# Side-chain replacements in a minibinder for a Pseudomonas zinc-binding protein

The target is a zinc-binding protein from Pseudomonas.

Target sequence: MHYLLFTFALLLSGATLANEHRSHEHDSLDAHVHGEAQLDVALEGKLLELQLHSPAMNLAGFERAPANAREQARLNAVRDFLTQPEKVFMLAPEAGCALEREAVSSELFGVAAGDEDHLALHDEASEAEPADDHHDIHAYYQFTCAKPQALRSIDLRNLFRQYPGLHELDVQLIGPRGQKGQTLNARNPILQF

Starting binder: MKRKKDLLENIKKFVIRQKKWYKRFGFDDEEFFFKRRRRILIDKLGMSEDEIAEIFRKVESRR

All structures and binding outcomes here are computed, and none has been measured.

## 1. I11L and R39E

In the starting binder, the first reference for comparison, I11 in helix 1 rests against target I174 and Q179, while R39 in helix 2 pairs with target E44. Computed binding is essentially unchanged, and neither replacement is kept. L11 reaches only I174, and E39 makes no lasting contact, suggesting that the salt bridge is dispensable.

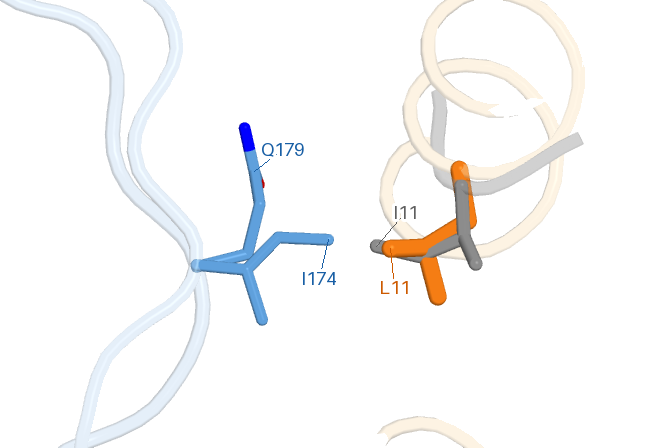
I11L beside target I174 and Q179, with the old side chain gray, the new one orange and target residues blue. Dashes in these pictures mark polar contacts in a single prediction; some don't hold up in repeat predictions, and the text doesn't count them.

## 2. L7I and R36D

Binder L7, in helix 1, touches target Q179. R36, in helix 2, forms salt bridges with target E44 and E49 and hydrogen bonds to the backbone of A42 and L47. This candidate comes out behind in the prediction and is dropped. It cannot be placed reliably, so its contacts are unknown, but an aspartate would plausibly be repelled by the glutamates.

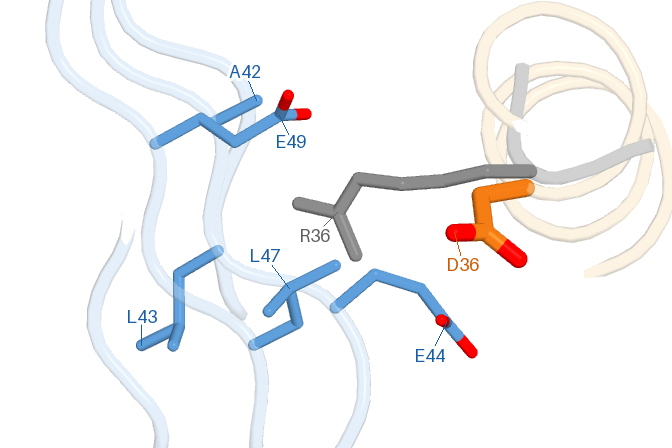
R36D laid onto the reference pose, near target A42, E44, L47 and E49.

## 3. I11T and R36D

Aspartate again replaces the arginine that bridges target E44 and E49, while threonine replaces the isoleucine beside target I174 and Q179. Predicted affinity falls, and the reference stands. Once more, no dependable binding arrangement emerges. The shared R36D is the likelier cause, although it is never tested alone.

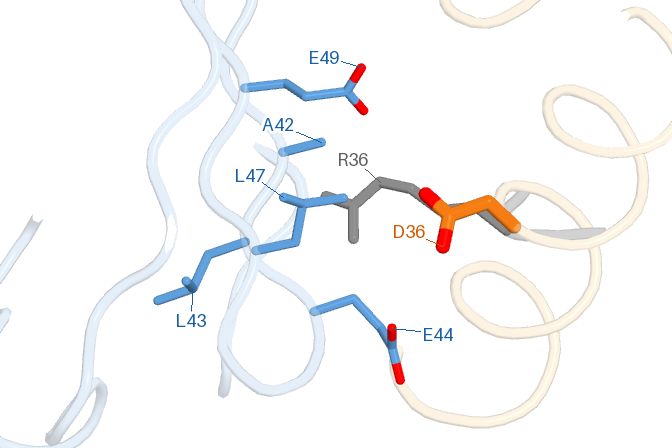
R36D superimposed on the reference pose, with target A42, E44, L47 and E49.

## 4. R39H and D43S

Both helix 2 positions face target E44: R39 with an opposite charge, D43 with a like one. The pair is predicted to be tolerated, without gain, and is not retained. H39 lies against E44 and S43 only grazes it. Removing an attraction and a repulsion together may roughly cancel.

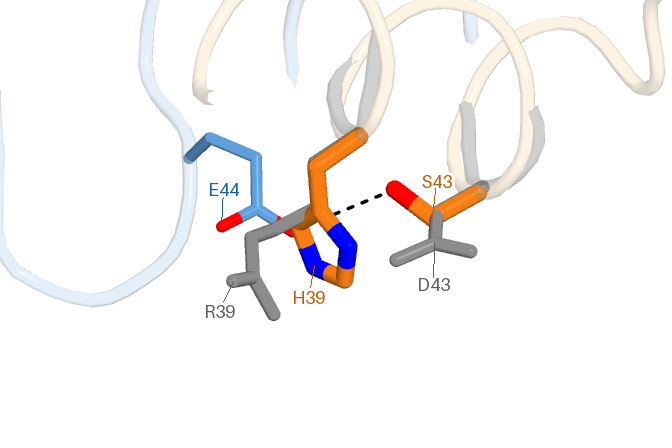
R39H and D43S near target E44, with the old binder laid onto the new pose.

## 5. Q18E and I40E

Binder Q18, in helix 1, contacts target Q51, and binder I40, in helix 2, leans on target E44 and I174. Computed binding goes down, so both stay as they were. The candidate's position is too uncertain to assign contacts. A glutamate at 40 would trade nonpolar contact for negative charge beside E44, a probable penalty, though Q18E may contribute.

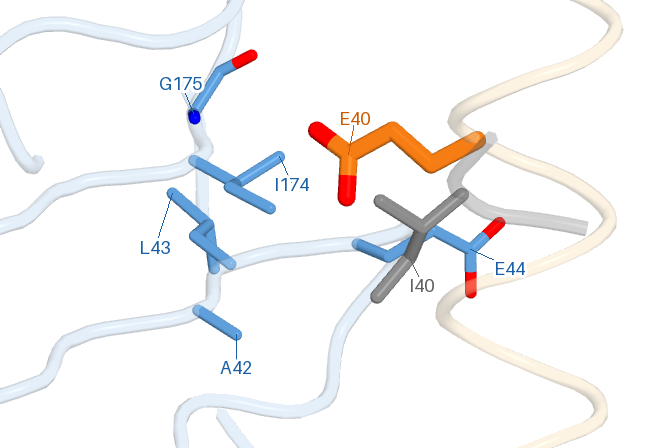
I40E laid onto the reference pose, near target A42, E44 and I174.

## 6. L7E and K44N

Binder L7 touches target Q179, and binder K44, in helix 2, lies along target E44 and I174. The modelled interaction gets much stronger, and this candidate becomes the reference.

N44 hydrogen bonds to the backbone of target L43 and sits against E44 and G175, while E7 only brushes Q179. Elsewhere, binder F14 gains contact with target V41, and binder D29 loses its salt bridge to target R101. A short amide suits exposed backbone groups, which makes N44 an appealing explanation, but the two replacements are not separated.

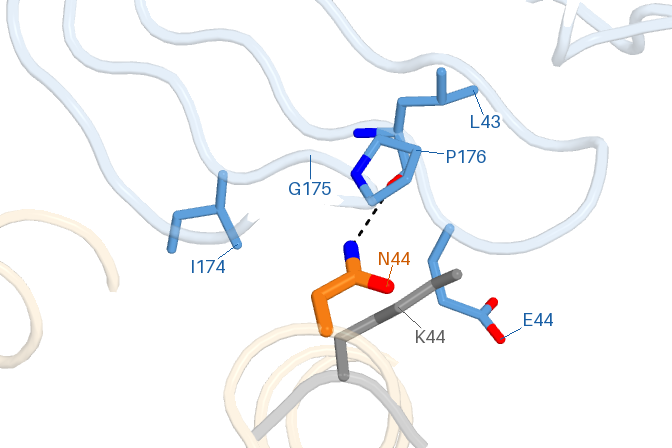
K44N among target L43, E44, I174 and G175.

## 7. R17K and R63M

Binder R17, in helix 1, touches target Q38 and forms a salt bridge with target D40. The terminal R63 has no consistent partner. The replacements are predicted to be damaging and are discarded. K17 keeps the bridge and hydrogen bonds to Q38, and M63 stays out of the interface. Binder I11 loses target Q179 and F14 loses target V41, but the contacts offer no clear explanation.

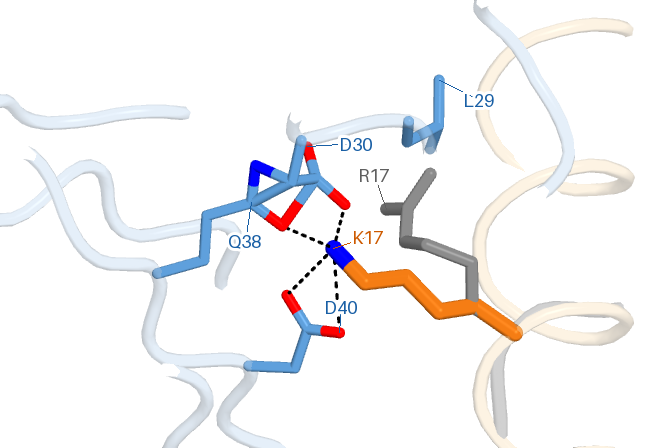
R17K near target Q38 and D40, with the old binder laid onto the new pose.

## 8. R36H and N44S

Binder R36 bridges target E44 and E49 and contacts L47, while binder N44 bonds to the backbone of target L43. Predicted affinity holds level, leaving the reference in place. H36 hydrogen bonds to target E44 and still touches L47, and S44 bonds to the backbone of G175. Position 36 apparently needs no full positive charge, and serine may stand in for asparagine by finding another backbone partner.

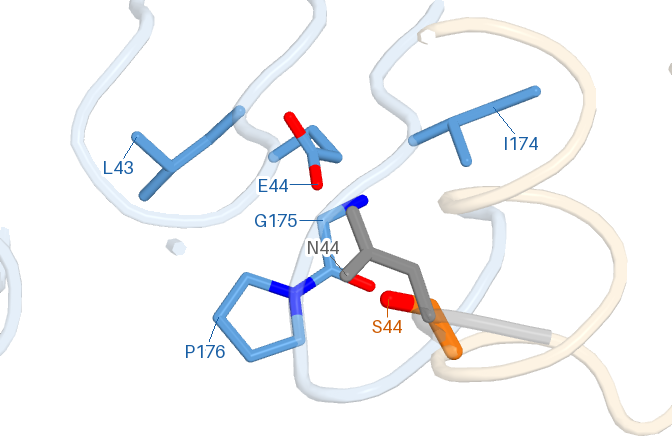
N44S beside target L43, E44 and G175.

## 9. F14L and Y22L

Both aromatics belong to helix 1. F14 covers target D40, V41, A42, Q172 and I174, and Y22 hydrogen bonds to target E49 and Y140. Computed binding goes down sharply, and both are retained in their original form. L14 no longer reaches V41 or A42, while L22 touches Y140 without hydrogen bonding. Leucine offers neither a broad ring nor a hydroxyl, and either loss could matter.

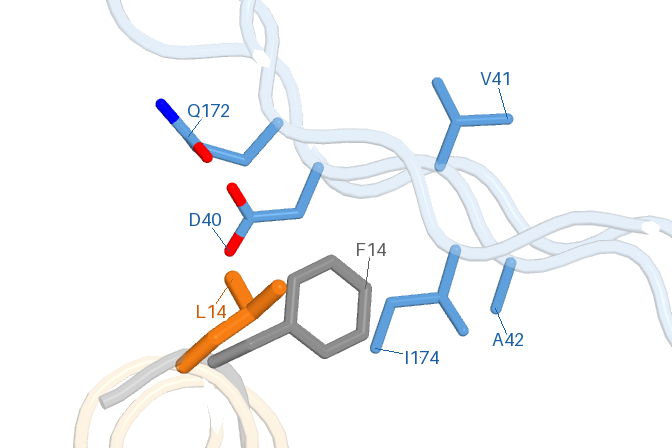
F14L over target D40, V41, A42, Q172 and I174.

## 10. F25Q and F27Y

Binder F25, in helix 1, spreads across target A103, V104, S105, H138, A139 and Y140. F27, in the following loop, meets target R101 and Y140. The candidate comes out about even in the prediction and is not adopted.

Q25 hydrogen bonds to S105, and Y27 scarcely reaches R101. The binder shifts, bringing its W21 against target Y140 and breaking the hydrogen bonds of Y22. Resettling may offset the lost packing, so this says little about glutamine in the original pose.

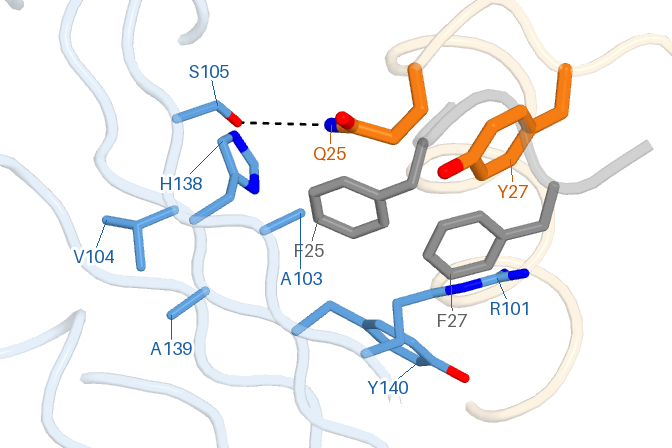
F25Q and F27Y near target R101, A103, S105, H138 and Y140.

## 11. R36H and D43N

Binder R36 pairs with target E44 and E49, while binder D43 holds a negative charge close to that same E44. Predicted affinity rises, and both replacements enter the reference.

H36 nestles against target E44 and L47 without salt bridges, and N43 hydrogen bonds to E44. Exchanging a carboxylate for an amide of similar size probably turns repulsion into attraction. R36H brought no gain alongside N44S, which points toward D43N without isolating it.

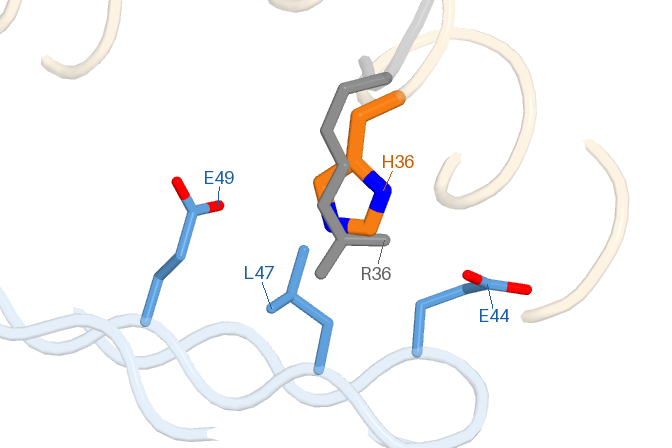
R36H beside target E44, L47 and E49.

## 12. I11L and F14M

Binder I11 now only skims target Q179, while F14 spans the strand surface from target D40 and A42 to I174. The modelled interaction is about as strong as before, and the reference is unchanged. M14 keeps D40, Q172 and I174 but loses V41 and A42, and L11 lightly touches I174 and Q179. New hydrogen bonds involving the backbone, from binder E7 to target Q179 and binder R17 to target Q51, may offset those lost by W21 and Y22.

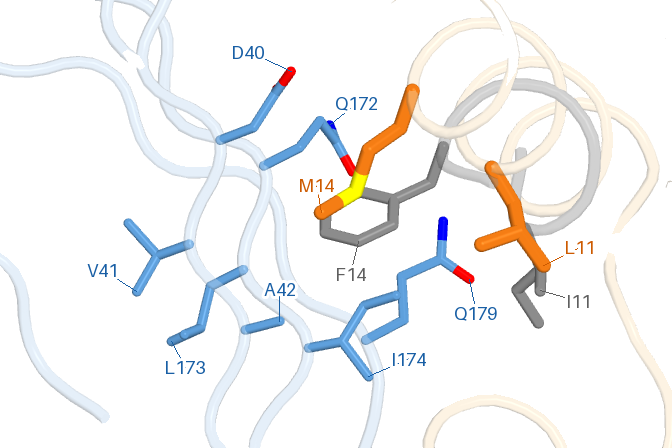
F14M and I11L near target D40, A42, Q172, I174 and Q179.

## 13. I16Y and N44M

Binder I16, in helix 1, makes no regular contact, whereas N44 bonds to the backbone of target L43 and G175. This pair is predicted to be damaging and is set aside. Y16 also finds no partner, and M44 lies against target E44, I174 and G175 without those bonds. The binder moves, and its W21 loses target Q51 and H53. Methionine, unlike asparagine or serine, may fail to anchor this end of the interface.

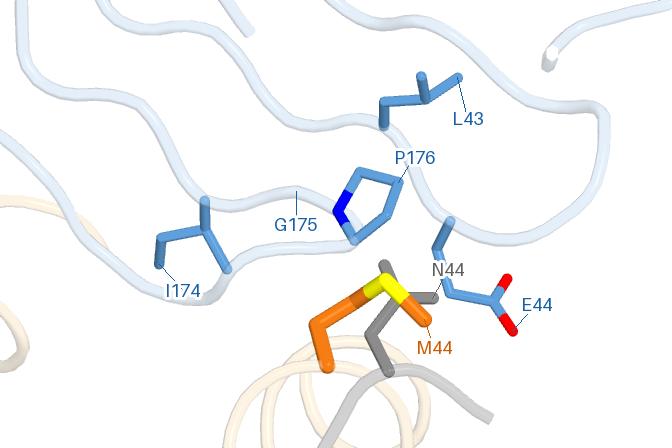
N44M among target L43, E44, I174 and G175.

## 14. N10Q and F27Y

Binder N10, in helix 1, is marginally in contact with target Q179, and F27 rests on target R101, A103 and Y140. The candidate falls behind in the prediction and goes no further. Q10 grazes Q172 and Q179, Y27 loses A103, and binder W21 and Y22 lose hydrogen bonds. Y22 also lost its bonds in the earlier F27Y candidate, so the added hydroxyl may disturb this corner, though computed binding held level there.

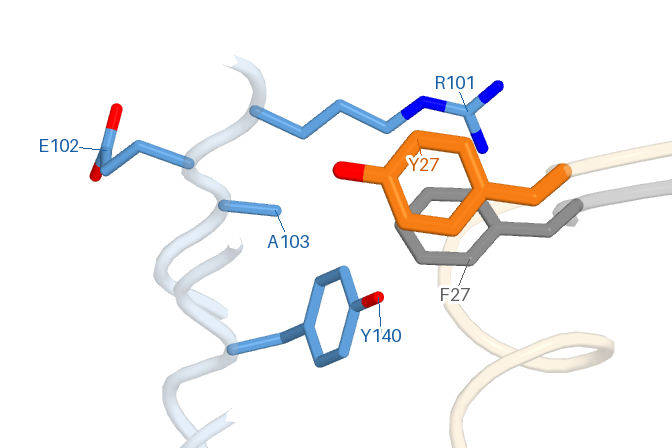
F27Y beside target R101, A103 and Y140.

## 15. E7R and F14M

Binder E7 sits at the fringe of target Q179, and F14 covers the patch around target A42, Q172 and I174. Computed binding goes down, and neither replacement is kept. R7 remains peripheral, M14 retains only D40 and I174, and binder W21 loses target Q51 and H53. Since F14M was tolerated with I11L, either the charge reversal matters or methionine's fit depends on its neighbours.

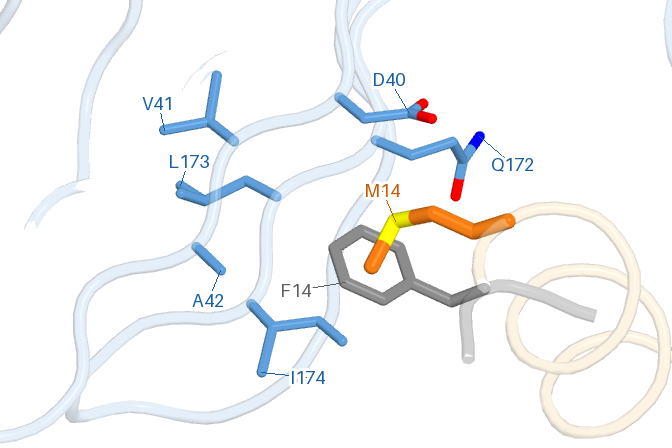
F14M over target D40, A42, Q172 and I174.

## 16. N10Q and I11A

These adjacent binder residues each make only glancing contact with target Q179. The pair is predicted to be advantageous and is carried forward. Q10 and A11 remain just as peripheral, while binder N44 gains contact with target I174 and W21 loses its hydrogen bond to target Q51. The contacts do not account for the gain. Both new residues are better helix formers than the old, so a steadier helix 1 is one possibility.

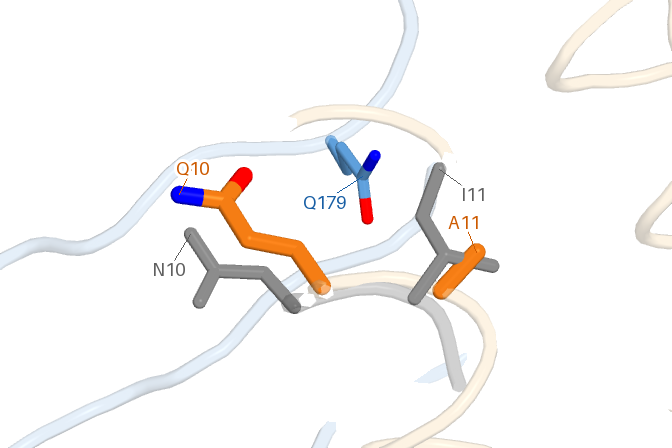
N10Q and I11A near target Q179.

## The resulting design

The last candidate is the best overall. It carries L7E, N10Q, I11A, R36H, D43N and K44N, has a confidently modelled interface, and comes out far ahead of the starting binder in the prediction.

Final binder: MKRKKDELEQAKKFVIRQKKWYKRFGFDDEEFFFKHRRRILINNLGMSEDEIAEIFRKVESRR

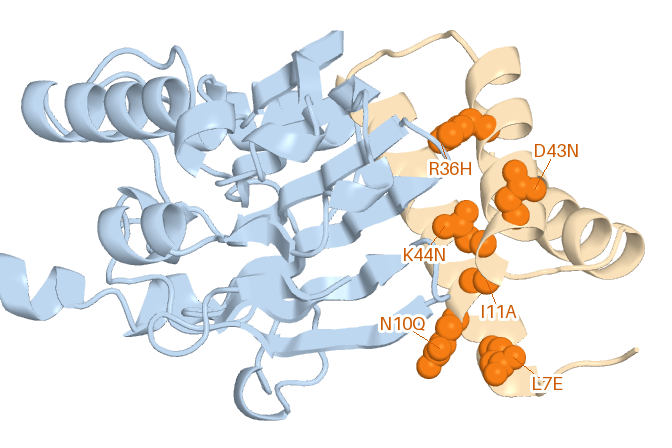
The final complex, with the target pale blue, the binder pale orange and side chains that differ from the start as orange spheres.

## What the predictions favor

The favored binder lays aromatic side chains across the target's strands: F14 over target A42, Q172 and I174, W21 over Q51, H53 and H138, and F25 and F27 around Y140, with Y22 bonding to E49 and Y140. Binder I40 and L45 add nonpolar contact at target I174. Binder R17, R24 and R37 complement target D40, D133 and E49. Of these positions, 21, 24, 37 and 45 are never varied, so their importance is inferred from contacts alone.

Near target E44, the predictions favor neutral hydrogen-bonding groups: asparagine at binder 43, and at binder 44 a short polar residue able to reach the backbone of target L43 or G175. Binder 36 accepts histidine or arginine, the charge at 39 appears optional, and 7 and 11 need no large hydrophobic side chain.

With the caution that every replacement is tested in a pair, the predictions argue against acidic residues at binder 36 and 40, methionine at 44, and above all replacing both F14 and Y22 with leucine.